# Side-chain choices in a minibinder against a VapC toxin

The target is a type II toxin-antitoxin system VapC family toxin from Methylococcales.

Target sequence: MNGVKFLLDTNVIIGMYHKSTEVKALLHDRQVIINQCAYSAITRMELLGFPSITDIEQQAIKTLLNKMVSIAITEDIEVTTIKFKQRHRVKLPDAIIVATAITYNLELLTLDKDLSSKR

Starting binder sequence: GLEERVKRRIEEFMREAAKPEYKPKTLWFAGHFKKLWREAEREARRELSEEEFERFKERAIEFVVEMVKKYGLPRSWAQIAASYIN

Every structure and binding outcome here is computed by a model rather than measured.

## 1. K35R

Is there any binding benefit from the binder substitution K35R?

Prediction: Yes, a predicted benefit. Like the lysine before it, this helix 2 arginine forms a salt bridge with target E22, but it also rests against target L111. Its broader charged group may help, although neighbouring contacts shift too. This variant becomes the parent sequence, the best design so far, on which the next is built.

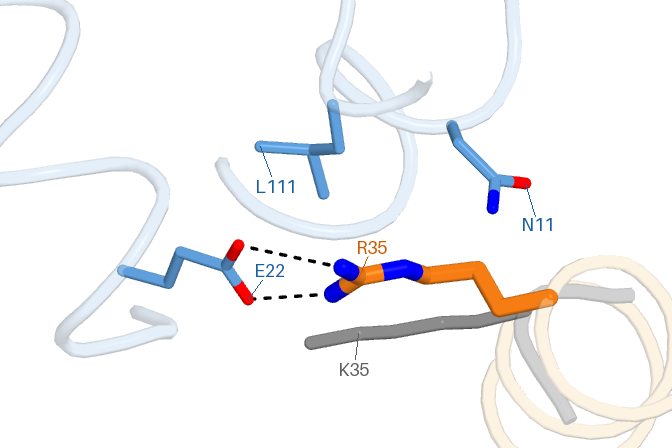
K35R beside target N11, E22 and L111, with the old side chain gray, the new one orange and target residues blue. Dashes in these pictures mark polar contacts in a single prediction; a bond that most other predictions lack is treated as absent in the text.

## 2. G31Y

How does G31Y change binding?

Prediction: It boosts modelled binding. Glycine in helix 2 offers only a backbone hydrogen bond to target N11. Tyrosine keeps that bond, nestles among target N11, I14, G15, S20, V23 and L111, and hydrogen-bonds to S20, apparently filling vacant space. G31Y is carried forward.

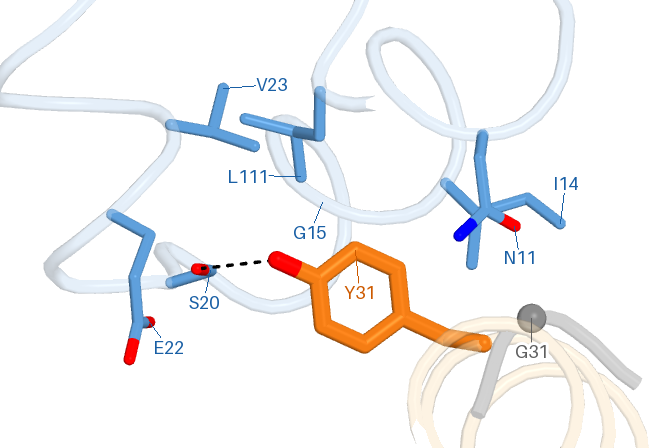
G31Y among target N11, I14, G15, S20, V23 and L111.

## 3. T26M

True or false: would T26M raise the binder's predicted affinity?

Prediction: False; computed affinity goes down. Threonine in helix 2 touches target S52 and hydrogen-bonds to its backbone. Methionine still meets target F50 and I53 but loses both S52 interactions, suggesting that the small hydroxyl-bearing side chain matters. T26 stays.

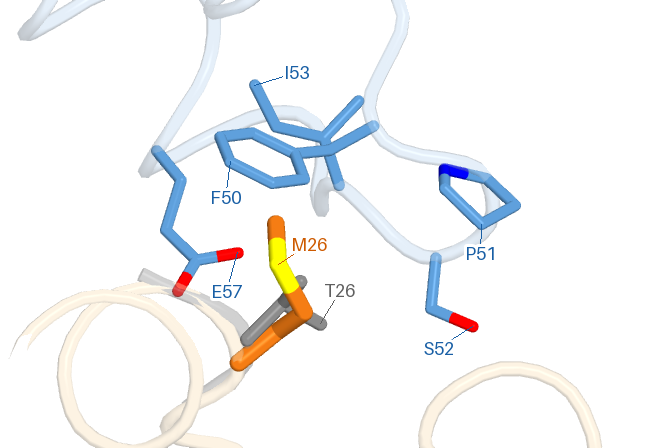
T26M with target F50, S52, I53 and E57.

## 4. I80D

Would you expect I80D to destabilise the complex?

Prediction: Yes, the complex is likely destabilised, and severely. Isoleucine in helix 4 lies against target F50 and P51. The aspartate cannot be placed reliably, but a charge would probably be costly on this nonpolar patch. The parent sequence keeps I80.

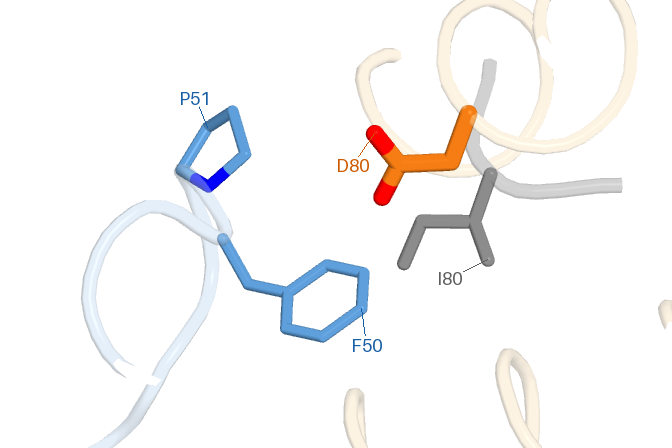
I80D with target F50 and P51.

## 5. K25E

Is the K25E variant a better binder than the parent sequence?

Prediction: No, they are predicted to be on par. This loop lysine only grazes target E57. Glutamate gains packing and a hydrogen bond with target Y17, but brings its negative charge close to E57, so the effects may cancel. K25 is retained.

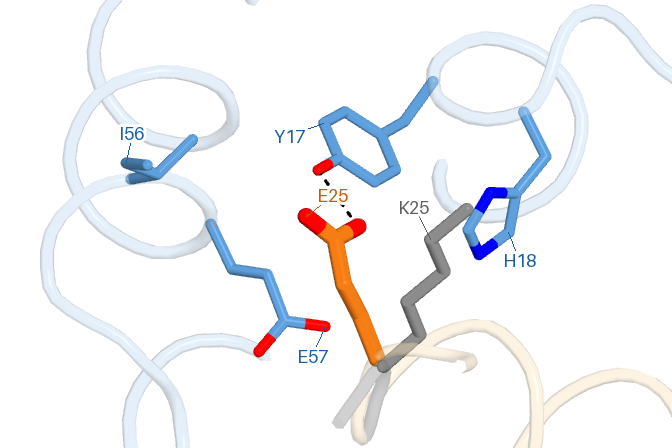
K25E near target Y17 and E57.

## 6. R45H

Does R45H bring any binding benefit?

Prediction: No benefit and no harm in the model. Arginine in helix 2 touches target R89, while histidine makes no lasting contact. Relief from charge repulsion may offset the lost packing. The parent sequence is unchanged.

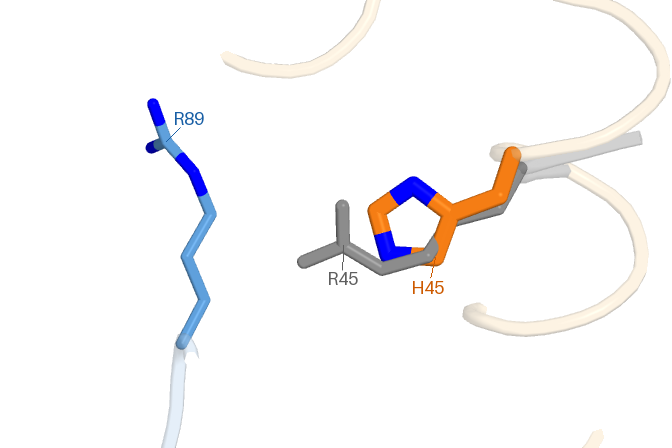
R45H with target R89.

## 7. K34Y/N86W

Briefly, what does K34Y/N86W do to binding?

Prediction: It leaves modelled binding about as it is. In helix 2, tyrosine packs against target N11 and L111, where lysine hardly reaches the surface. At the binder's end, tryptophan loses the backbone hydrogen bond to target K91. Binder Y31 also trades target N11 for H18, among other shifts. Gains and losses may balance, and the pair is set aside.

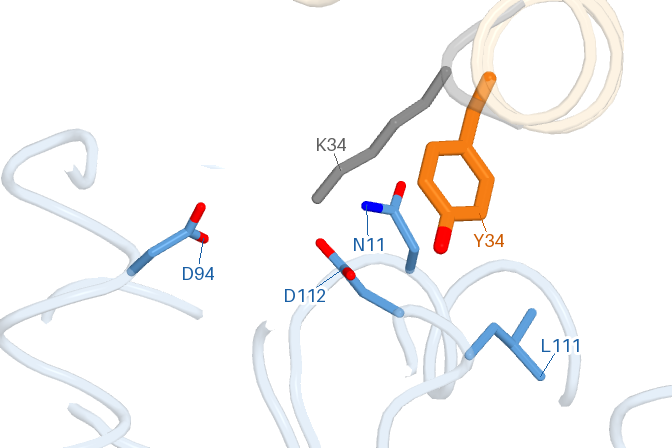
K34Y with target N11, D94, L111 and D112.

## 8. Y31F

True or false: would Y31F increase predicted affinity?

Prediction: False; expected affinity falls. Phenylalanine touches the same target residues as tyrosine but cannot hydrogen-bond to target S20. Since the two differ only by a hydroxyl, that bond probably supplies part of tyrosine's advantage. Y31 stays.

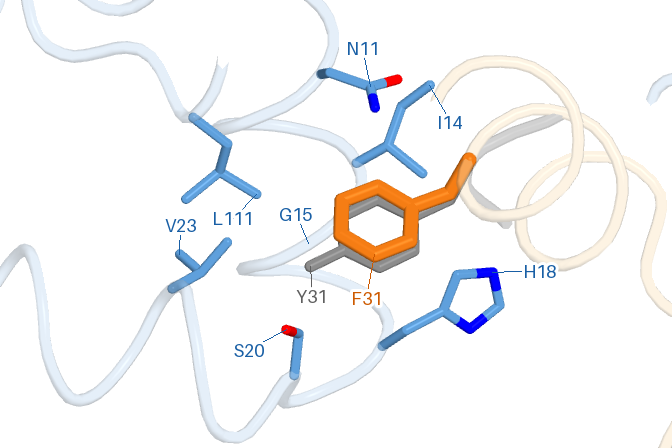
Y31F among target I14, G15, S20 and V23.

## 9. P24G/K34Y

Should we expect P24G/K34Y to destabilise the complex?

Prediction: No, the complex is likely stabilised. Binder Y34 again meets target N11 and L111, while the loop glycine, like the proline it replaces, only skims the target. Binder Y84 gains a hydrogen bond to target N11 as binder Y31 lets go of it, and binder R38 pairs with target E22.

A more flexible loop might let helix 2 settle, but neither substitution is tested alone, so the credit belongs to the pair. Both enter the parent sequence.

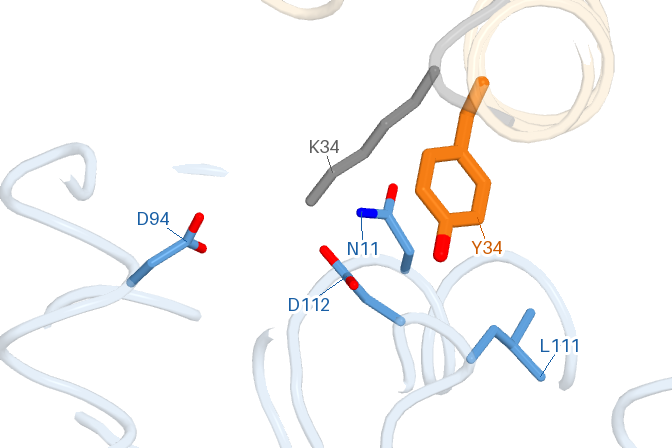
K34Y beside target N11, D94, L111 and D112.

## 10. Q79R

Does the Q79R variant bind better than the parent sequence?

Prediction: No, their computed binding is comparable. Both glutamine and arginine at this helix 4 position merely brush target P51, so the added charge seems to find no partner. Q79 remains.

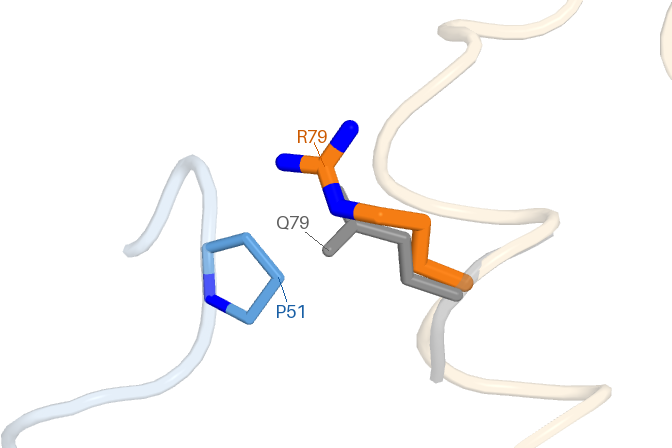
Q79R with target P51.

## 11. L27M

Is any binding gained from L27M?

Prediction: None; it is a large predicted liability. Leucine in helix 2 sits among target Y17, F50, E57 and I61. Methionine keeps these contacts and adds target I14 and a backbone hydrogen bond to H18, yet neighbouring binder T26 loses its packing against target S52 and I53. The longer side chain may push this segment out of position. L27 is kept.

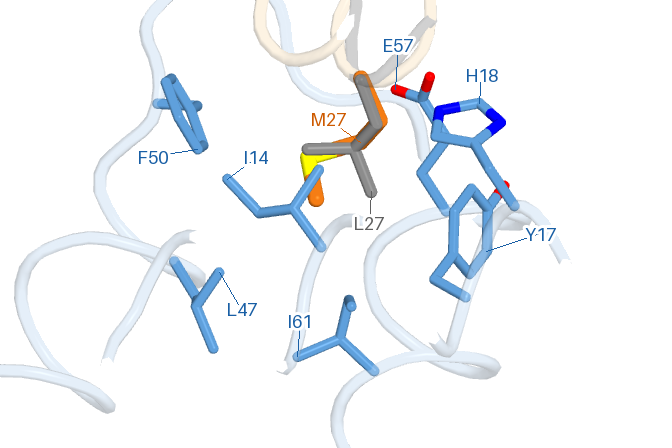
L27M among target I14, Y17, F50, E57 and I61.

## 12. Y34V/I80F

In short, how does Y34V/I80F affect binding?

Prediction: It sharply erodes modelled binding. Valine keeps target N11 but no longer reaches L111, and phenylalanine keeps target F50 but loses P51. The links from binder R38 to target E22 and from binder Y84 to target N11 also disappear. Either substitution or both could be responsible, and neither is adopted.

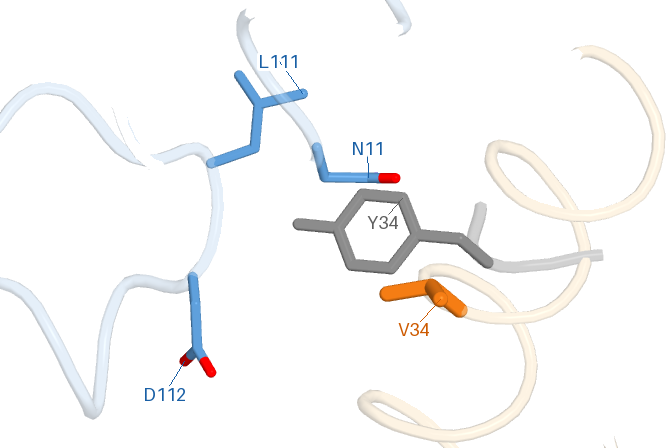
Y34V with target N11, L111 and D112.

## 13. E50D

True or false: would E50D improve predicted affinity?

Prediction: False; computed affinity stays about level. Binder E50 in helix 3 forms a salt bridge with target R89 that the shorter aspartate does not maintain. That bridge appears to contribute little. The parent sequence keeps E50.

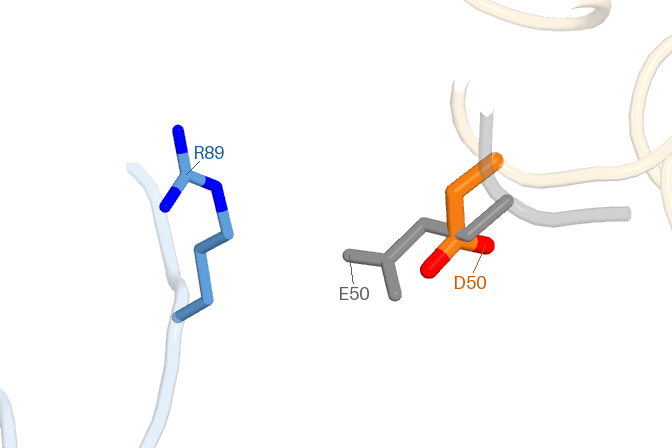
E50D with target R89.

## 14. W77R

Would you expect a less stable complex with W77R?

Prediction: No, the complex is likely more stable. Tryptophan and arginine at this helix 4 position both make only glancing contact with target S52, so the contacts do not explain the gain. W77R is carried forward.

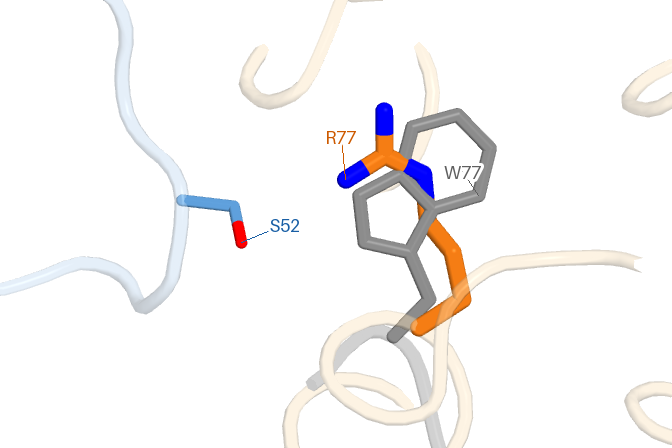
W77R with target S52.

## 15. A30S

Is the A30S variant a stronger binder than the parent sequence?

Prediction: No, it is predicted to be poorer. Both residues sit against target F50 from helix 2, so no lost contact accounts for this. A polar hydroxyl may be unwelcome beside the aromatic ring. A30 stays.

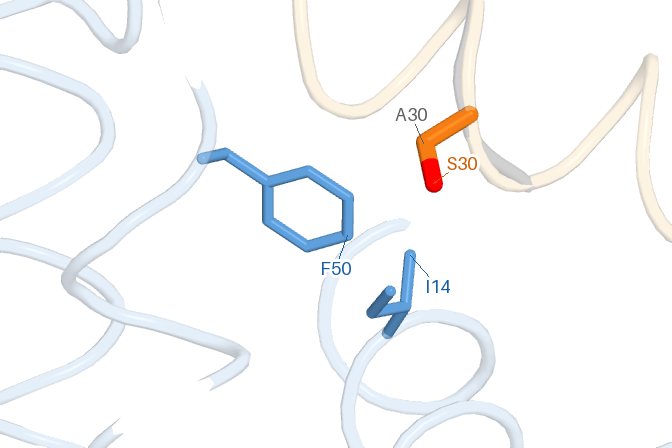
A30S beside target I14 and F50.

## 16. L27I/S83T

Is there a binding benefit from L27I/S83T?

Prediction: None; the pair is a major liability in the model. Isoleucine loses leucine's contact with target I61 and its backbone hydrogen bond to target H18. In helix 4, threonine loses serine's backbone hydrogen bond to target K91, and binder Y84 stops packing against target N11. This variant alone cannot apportion the damage, and both substitutions are dropped.

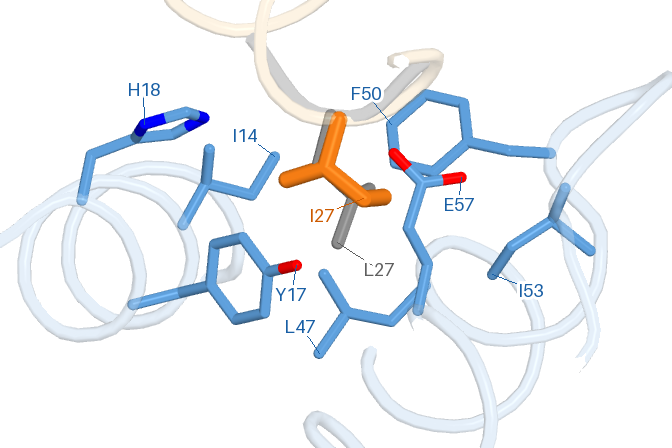
L27I among target Y17, H18, F50 and E57.

## 17. L27I

Put simply, how does L27I alone change binding?

Prediction: It erodes predicted binding. Position 27 again loses target I61 and H18, and binder Y84 again loses its packing with target N11. Branching next to the backbone seems to fit poorly here. The drop is smaller than with L27I/S83T, suggesting that S83T adds harm in that pair. L27 remains.

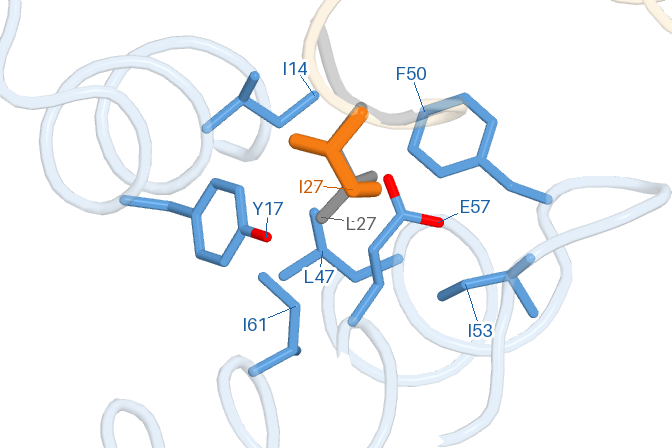
L27I among target Y17, F50, E57 and I61.

## 18. Y84T

True or false: would Y84T boost predicted affinity?

Prediction: False; modelled affinity holds roughly steady. Threonine in helix 4 gives up tyrosine's packing and hydrogen bond with target N11, and binder positions 83 and 84 both lose backbone hydrogen bonds to target K91. The contacts do not explain why this costs so little. Y84 is retained.

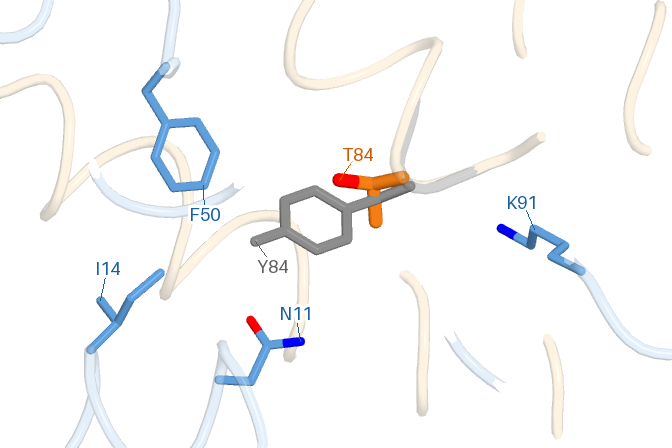
Y84T with target N11, I14, F50 and K91.

## What this target wants from a binder

The best design carries P24G/G31Y/K34Y/K35R/W77R. It is predicted to bind far better than the starting design, and its interface is modelled with confidence.

Final binder sequence: GLEERVKRRIEEFMREAAKPEYKGKTLWFAYHFYRLWREAEREARRELSEEEFERFKERAIEFVVEMVKKYGLPRSRAQIAASYIN

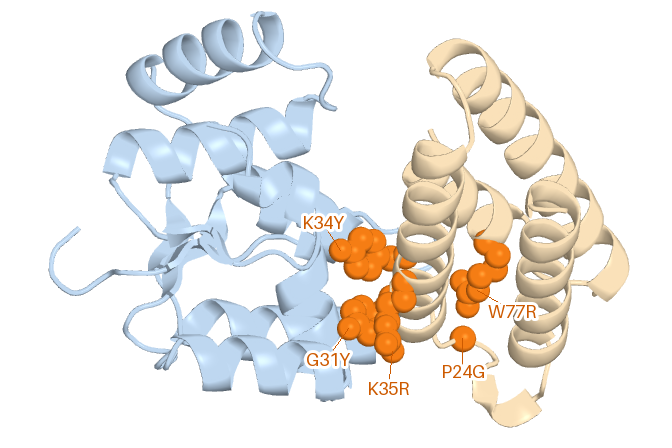
The final complex, with the target pale blue, the binder pale orange and side chains that differ from the start as orange spheres.

The predictions favor closely fitted nonpolar side chains around target F50: leucine at binder position 27, alanine at 30 and isoleucine at 80. Beside them, they favor hydroxyls with partners, namely threonine at 26 for the backbone of target S52 and tyrosine at 31 for target S20. Arginine at 35 suits target E22. Tyrosine at 34 with glycine at 24 is favored as a pair, and arginine at 77 helps for reasons the contacts leave open.

The substitutions tried at binder positions 25, 45, 50, 79 and 84 make little predicted difference. The choices to avoid are aspartate at 80, serine at 30, methionine at 26, removal of the hydroxyl at 31, and even such close relatives of leucine as methionine or isoleucine at 27.